Side-chain changes in a nanobody modelled against a peptidyl-prolyl cis-trans isomerase

The target isomerase has the sequence: MTMTATLHTSKGDIKINLFPDQAPKTVANFAGLAEGTIEWTDPKTREKSSESLYAGTVFHRVIDGFMIQGGDPLGTGTGGPGFKFADEFHPELSFDRPYLLAMANSGPSTNGSQFFVTTAATTWLNFKHTIFGEVADQESRDVVDAIGTTKVGPGDRPAEPITINSVTITRD

The binder, a nanobody numbered sequentially along its chain, starts as: QVQLQESGGGLVQAGGSLRLSCAASGSVSSKTFMGWYRQAPGKQREFVAISRSETPLYAGSVKGRFTISRDNAKNTVYLQMNSLEPEDTAVYYCNVWNFEKEYWGQGTQVTVSA

Modelled complex:
Amino acid sequence: MTMTATLHTSKGDIKINLFPDQAPKTVANFAGLAEGTIEWTDPKTREKSSESLYAGTVFHRVIDGFMIQGGDPLGTGTGGPGFKFADEFHPELSFDRPYLLAMANSGPSTNGSQFFVTTAATTWLNFKHTIFGEVADQESRDVVDAIGTTKVGPGDRPAEPITINSVTITRD
Amino acid sequence: QVQLQESGGGLVQAGGSLRLSCAASGSVSSKTFMGWYRQAPGKQREFVAISRSETPLYAGSVKGRFTISRDNAKNTVYLQMNSLEPEDTAVYYCNVWNFEKEYWGQGTQVTVSA
Repeated sequence: MTMTATLHTSKGDIKINLFPDQAPKTVANFAGLAEGTIEWTDPKTREKSSESLYAGTVFHRVIDGFMIQGGDPLGTGTGGPGFKFADEFHPELSFDRPYLLAMANSGPSTNGSQFFVTTAATTWLNFKHTIFGEVADQESRDVVDAIGTTKVGPGDRPAEPITINSVTITRD
Repeated sequence: QVQLQESGGGLVQAGGSLRLSCAASGSVSSKTFMGWYRQAPGKQREFVAISRSETPLYAGSVKGRFTISRDNAKNTVYLQMNSLEPEDTAVYYCNVWNFEKEYWGQGTQVTVSA
């Protein structure tokens, strides 16, 4: 099965090849939150939602030379979907190259909705974060780099908001 | 607590079909992922199929040959395996994930002879 996510951001589209064979639960969770097919608890309202979690979220933490991070419905780095799930490490996937899509967490098996896209090899993260995709083409890598070099303020937050307007999941 | 019982494994010739079943004891919501993994001798456990109420996800090696289906009233997930190949020989494990806890069955052996 071929699965692709397109992040439609305020800086352009980021097309990402997902890894459903290697991280099936993580891919299913990400796609379901993107498409609104997974119920989650909105941390702003404390109510259940089946809307797209990622639509209207921001890249809230950007570190030049490292990664860009988003996917928090609260927009601060402290929120998530109201549930956590297990890591899905695969022995053939490592942070040996840039432009990998991986889950942010707060320790083992604390995956929720937050994710990051690397802009460097980050091998110290091996077997600490689930890798579940990679940026598909050069145009998309250029958009990631444009986000990754944006001016930031305190907490590595972009000085001008960079939004994910919507996420499209393509299945072939 | 969820307990899982697989059935339907066995010996089949290449090109044949088998249907695996996994019954879950206890309460399992329609939002819970239920699925199948397999492990061949000397290999790591690998993903086969996962189902929820919407779109199933299949491993590339089984897409088009295997179909996962689910009966929520019976808390049972099925794996219809068609066009079986010797490479499909493995122990097949039922897996349930409810966003906090993962449950595994004991496994059922599938052997595909040439």

The site comprises a target helix bearing Pro24, Lys25 and Ala28, and nearby loops around Asp21, Ile38 and Phe85. Initially, the binder's Tyr37, Asn95 and Glu102 make polar contacts with target Lys25, while its Phe33, Phe47, Ile50 and Leu57 lie against the helix. All the structures described here, and every gain, loss or tie, come from computation rather than measurement. Each variant is compared with the parent sequence, the best design up to that point.

Glycine in place of Glu100, in the binder's CDR3, is disfavored by the calculation. The glutamate only grazes target Lys84, and the variant has no reliable binding pose. So small a contact does not explain the result.

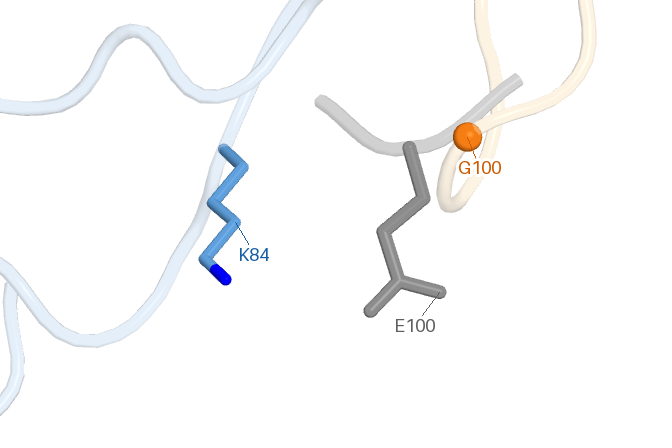
Glycine in place of Glu100 near target Lys84, with the old side chain gray, the new one orange and target residues blue, as in all the close-ups. In every panel, a dashed line is a polar contact in that particular model; some don't hold up in repeat predictions, and the text doesn't count them.

Arginine in place of Glu102, also in CDR3, is strongly disfavored. The glutamate forms a salt bridge with target Lys25, whereas the arginine variant cannot be placed with confidence. Setting one positive charge beside another probably turns attraction into repulsion.

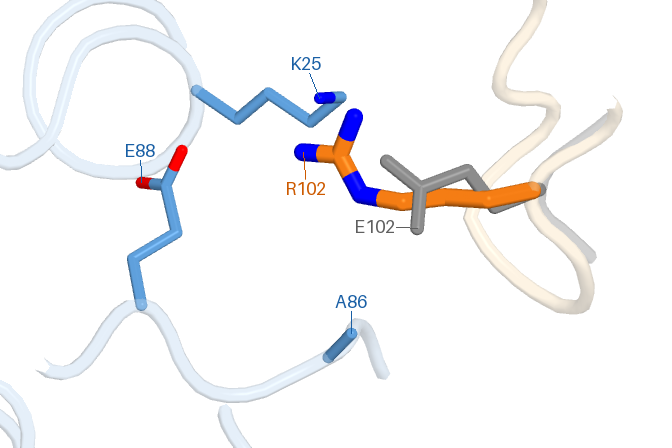
Arginine in place of Glu102, overlaid on the parent pose, with target Lys25, Ala86 and Glu88.

The calculation heavily disfavors threonine in place of Pro56 together with phenylalanine in place of Leu57. In this part of CDR2, the proline brushes target Met1 and the leucine rests on target Met1, Pro20 and Pro24. The variant's pose is uncertain. The ring may be too bulky, or the loop may need proline's rigidity, but the two effects cannot be separated.

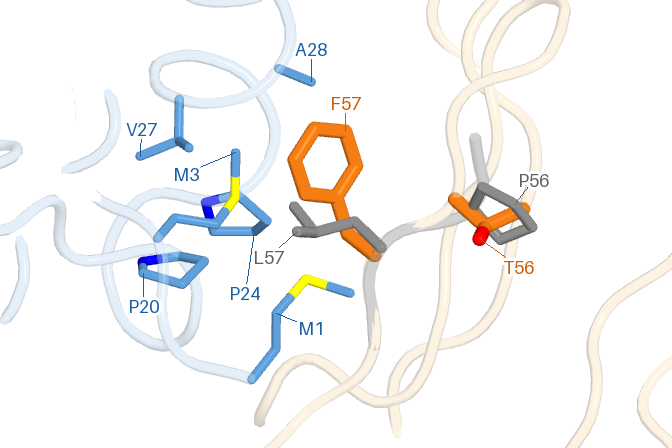
Threonine at 56 and phenylalanine at 57, overlaid on the parent pose, near target Met1, Pro20 and Pro24.

Aspartate in place of Glu102 is essentially neutral, and the parent sequence stands. The shorter acid keeps the salt bridge to target Lys25. Taken with the arginine result, this suggests that charge matters more here than length.

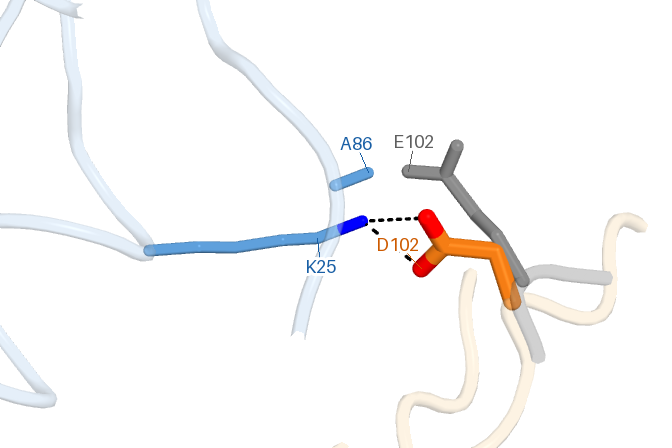
Aspartate in place of Glu102, with target Lys25 and Ala86.

Histidine in place of Glu54, in CDR2, is disfavored. The glutamate scarcely reaches target Thr37, yet no dependable pose emerges with histidine. The contacts leave the reason open.

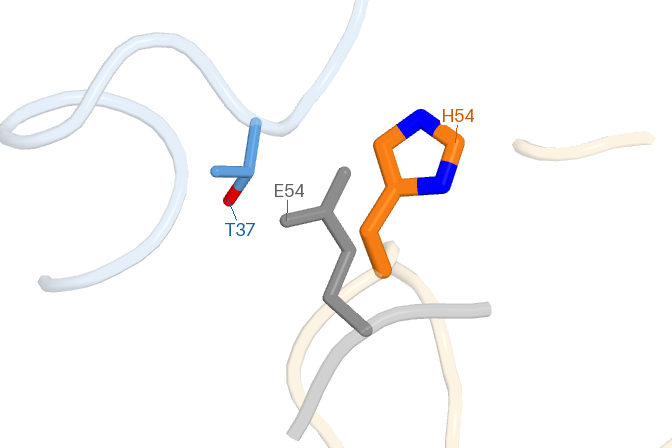
Histidine in place of Glu54 beside target Thr37.

A CDR2 variant with serine in place of Arg52 and valine in place of Ala59 is strongly disfavored. The arginine hydrogen-bonds to the backbone of target Thr37 and lies against target Ile38, while the alanine just meets target Asp21. The variant has no well-defined pose. Serine's short reach is a plausible cause, although valine may contribute.

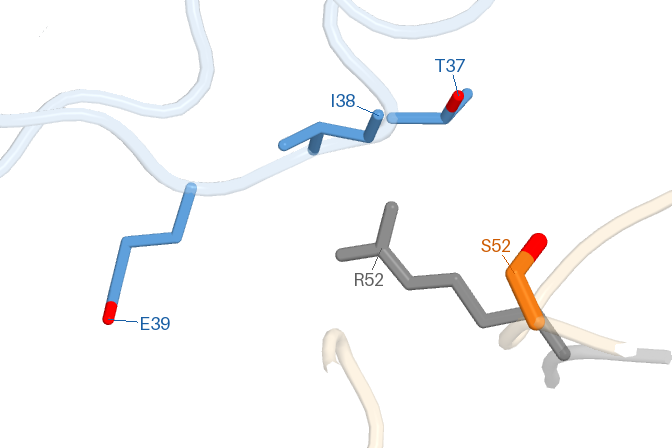
Serine in place of Arg52, with target Thr37, Ile38 and Glu39.

Leucine in place of Lys31, in CDR1, combined with tyrosine in place of Phe99, in CDR3, is strongly favored by the calculation. The lysine has no steady partner, but the leucine settles against target Phe83. Position 99 gives up its own contact with that ring, and the tyrosine only skims target Lys84. Elsewhere, binder Phe33 moves from target Ala28 to Phe85, and binder Leu57 and Trp97 gain contacts with target Val27 and Ala86, respectively. A nonpolar leucine should suit an aromatic surface, but neither change is tested alone. Both enter the parent sequence.

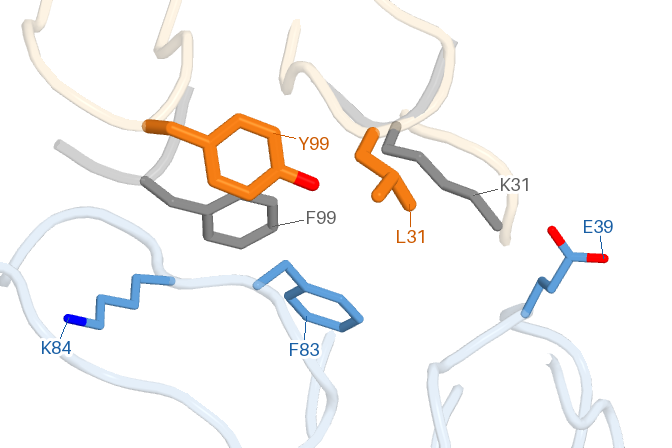
Leucine at 31 and tyrosine at 99, with the old binder overlaid on the new pose, near target Glu39, Phe83 and Lys84.

Serine in place of Asn95, at the base of CDR3, is strongly disfavored. Asparagine hydrogen-bonds to target Lys25, which serine hardly reaches. Binder Tyr37 also loses its bond to that lysine, and binder Leu31 and Trp97 part from target Phe83 and Ser109. The longer amide appears to help hold the wider interface in position.

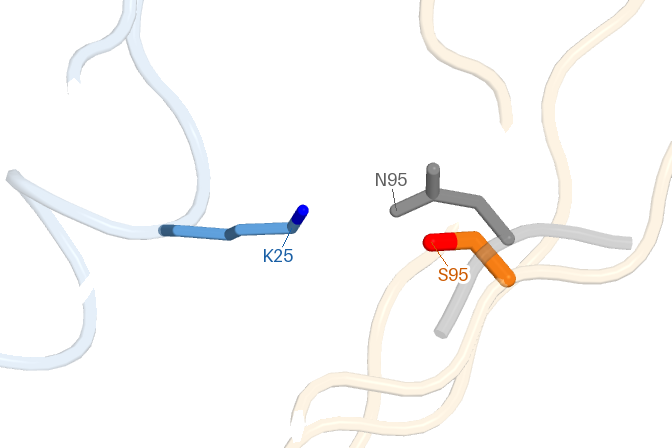
Serine in place of Asn95 beside target Lys25.

Pairing proline in place of Phe33 with isoleucine in place of Tyr99 is heavily disfavored. The CDR1 phenylalanine lies against target Lys25 and Phe85, the tyrosine grazes target Lys84, and the variant lacks a reliable pose. Proline removes a broad ring and constrains the backbone, though its share of the loss is unknown.

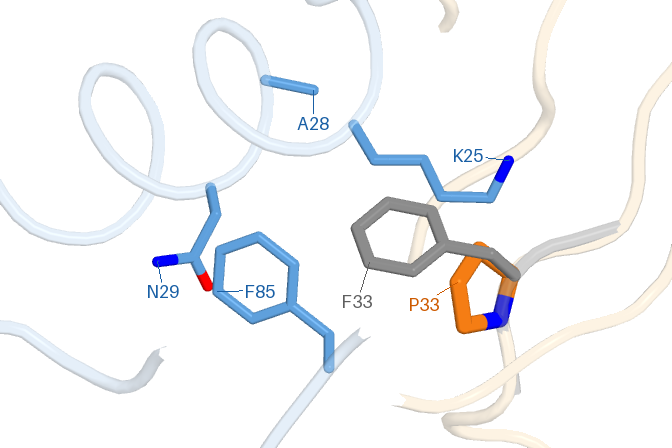
Proline in place of Phe33, overlaid on the parent pose, with target Lys25, Ala28, Asn29 and Phe85.

The calculation strongly disfavors isoleucine in place of Thr55, in CDR2, together with serine in place of Asn95. Threonine has no steady contact, and isoleucine only brushes target Arg171. Positions 95 and 37 of the binder again lose their bonds to target Lys25, while binder Leu31 and Phe33 leave target Phe83 and Phe85. The serine is already costly alone, so isoleucine evidently fails to rescue it.

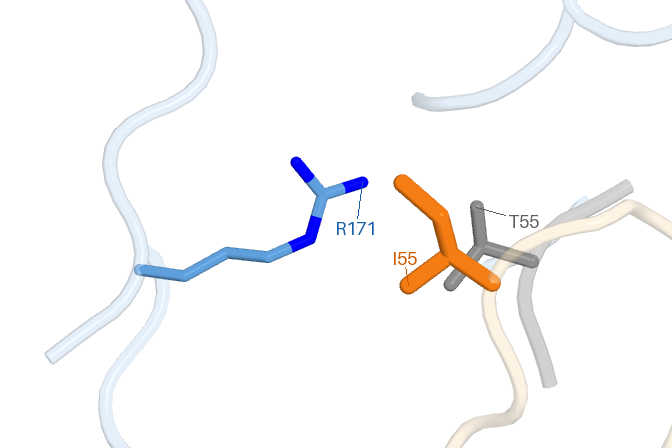
Isoleucine in place of Thr55 near target Arg171.

Arginine in place of Glu54 with serine in place of Tyr58, both in CDR2, is also strongly disfavored. In the current parent the glutamate rests against target Ala28 and Ile38, and the tyrosine lightly meets target Met1 and Asp21. The variant cannot be positioned with confidence. Both replacements tried at 54 remove an acid and add bulk, which may matter, but the loss of tyrosine confounds this comparison.

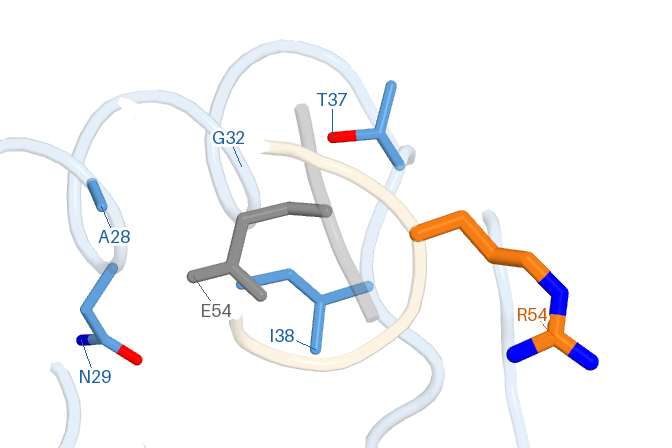
Arginine in place of Glu54, overlaid on the parent pose, near target Ala28, Thr37 and Ile38.

Alanine in place of Ser53, in CDR2, is disfavored by a wide margin. Serine's faint contacts with target Thr37 and Ile38 disappear, and the interface shifts. Binder Phe33 trades target Lys25 and Phe85 for Ala28, and binder Leu31 leaves target Phe83. New contacts from binder Arg52 to the target Thr37 backbone and from binder Thr55 to target Arg171 do not compensate. The serine may act indirectly, by shaping its loop.

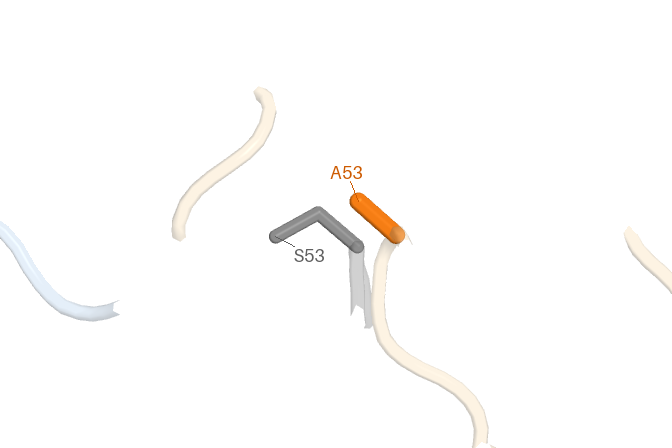
Alanine in place of Ser53, with the old binder overlaid on the new pose and no target residue close enough to draw.

With alanine in place of Phe33 and aspartate in place of Ser53, the design is strongly disfavored. The ring that covers target Lys25 and Phe85 is removed, a charge replaces the serine near target Thr37 and Ile38, and no dependable pose remains. Lost packing or a disturbed loop could each account for this.

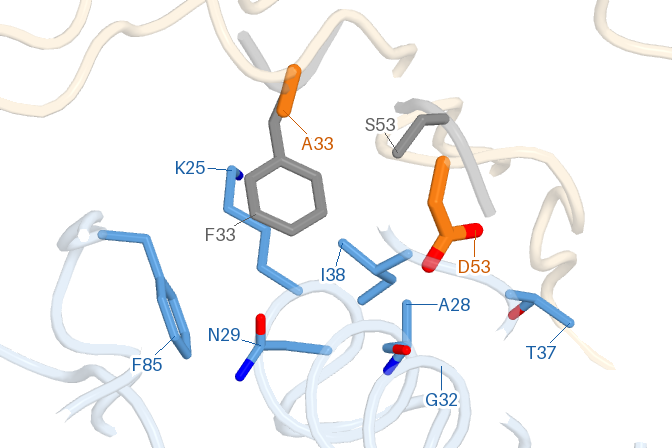
Alanine at 33 and aspartate at 53, overlaid on the parent pose, near target Lys25, Thr37, Ile38 and Phe85.

Valine in place of Ile50, in CDR2, along with isoleucine in place of Tyr99, is heavily disfavored. Ile50 fits against target Pro24 and Lys25, and Tyr99 lies at the edge of target Lys84. The variant's pose is uncertain. Valine may leave a gap, but isoleucine at 99, now present in two disfavored pairs, could equally be responsible.

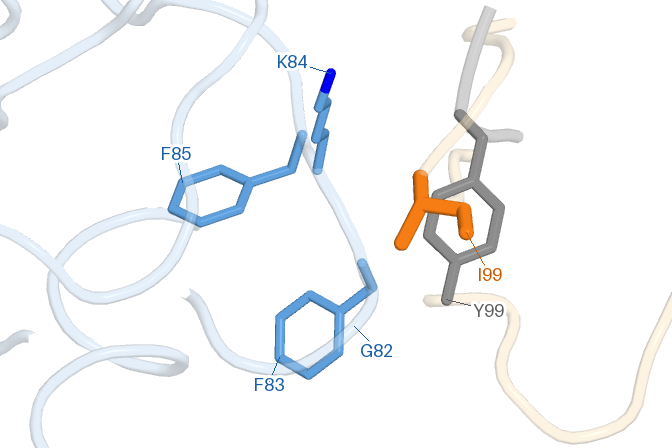
Isoleucine in place of Tyr99, with target Gly82, Phe83, Lys84 and Phe85.

Aspartate in place of Trp97, in CDR3, is favored by the calculation. Tryptophan hydrogen-bonds to the backbone of target Lys84 and covers target Phe85, Ala86 and Ser109. Aspartate instead lies against target Lys25 and forms a salt bridge with it. Binder Tyr37 loses its bond to that lysine, while binder Gln44 gains contact with target Pro91. The added charge pairing apparently outweighs the large ring's packing, and Asp97 joins the parent sequence.

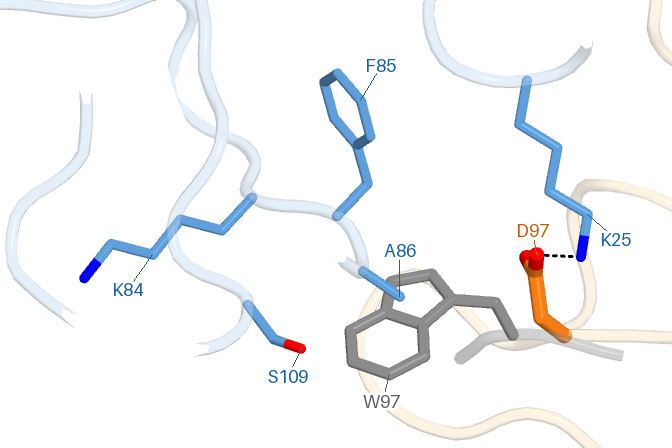
Aspartate in place of Trp97, with target Lys25, Lys84, Phe85, Ala86 and Ser109.

On this parent, glycine in place of Glu100 is favored, and it is kept. The glutamate has no steady contact, whereas glycine lightly approaches target Lys84, Phe85, Ala86 and Ser109. Binder Arg52 gains target Phe83, while binder Gln44 and Phe47 lose contact with target Pro91 and Asp21. The same change is disfavored in the starting sequence, so its effect depends on context. Perhaps, with the tryptophan gone and another acid nearby, a flexible, uncharged residue lets CDR3 settle closer.

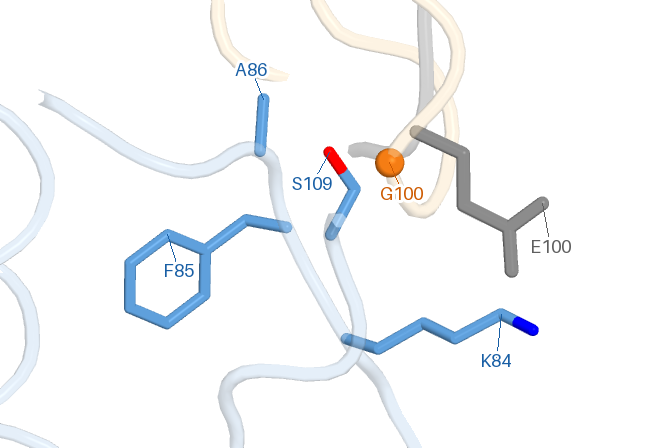
Glycine in place of Glu100, with target Lys84, Phe85, Ala86 and Ser109.

The best design carries Leu31, Asp97, Tyr99 and Gly100. It has a confidently predicted interface and is strongly favored over the start. Its sequence is: QVQLQESGGGLVQAGGSLRLSCAASGSVSSLTFMGWYRQAPGKQREFVAISRSETPLYAGSVKGRFTISRDNAKNTVYLQMNSLEPEDTAVYYCNVDNYGKEYWGQGTQVTVSA

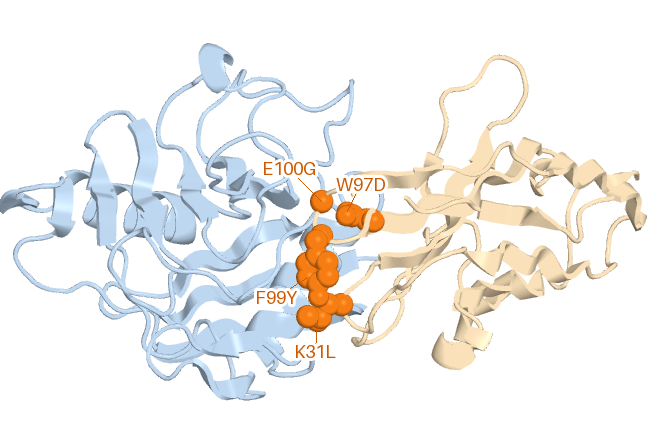
The final complex, with the target pale blue, the binder pale orange and the side chains that differ from the start as orange spheres.

The predictions favor a binder that surrounds target Lys25 with complementary groups: acids at 97 and 102 and a hydrogen-bonding asparagine at 95. Around this center, the final model uses nonpolar surfaces. Binder Leu31 and Tyr99 meet target Phe83, binder Phe33 spans target Lys25 and Phe85, and binder Phe47, Ile50 and Leu57 cover the start of the helix. Binder Arg52 adds a hydrogen bond to target Asn29 and lies against target Ile38 and Phe83. Support for these surrounding side chains comes from contacts and paired changes, so their individual value is less certain.

The calculation argues against a positive charge at 102, shortening Asn95 to serine, and replacing Ser53 or Glu54, even though the CDR2 pair make only modest contacts. It favors glycine at 100 only in the later background, with Leu31, Asp97 and Tyr99 already in place.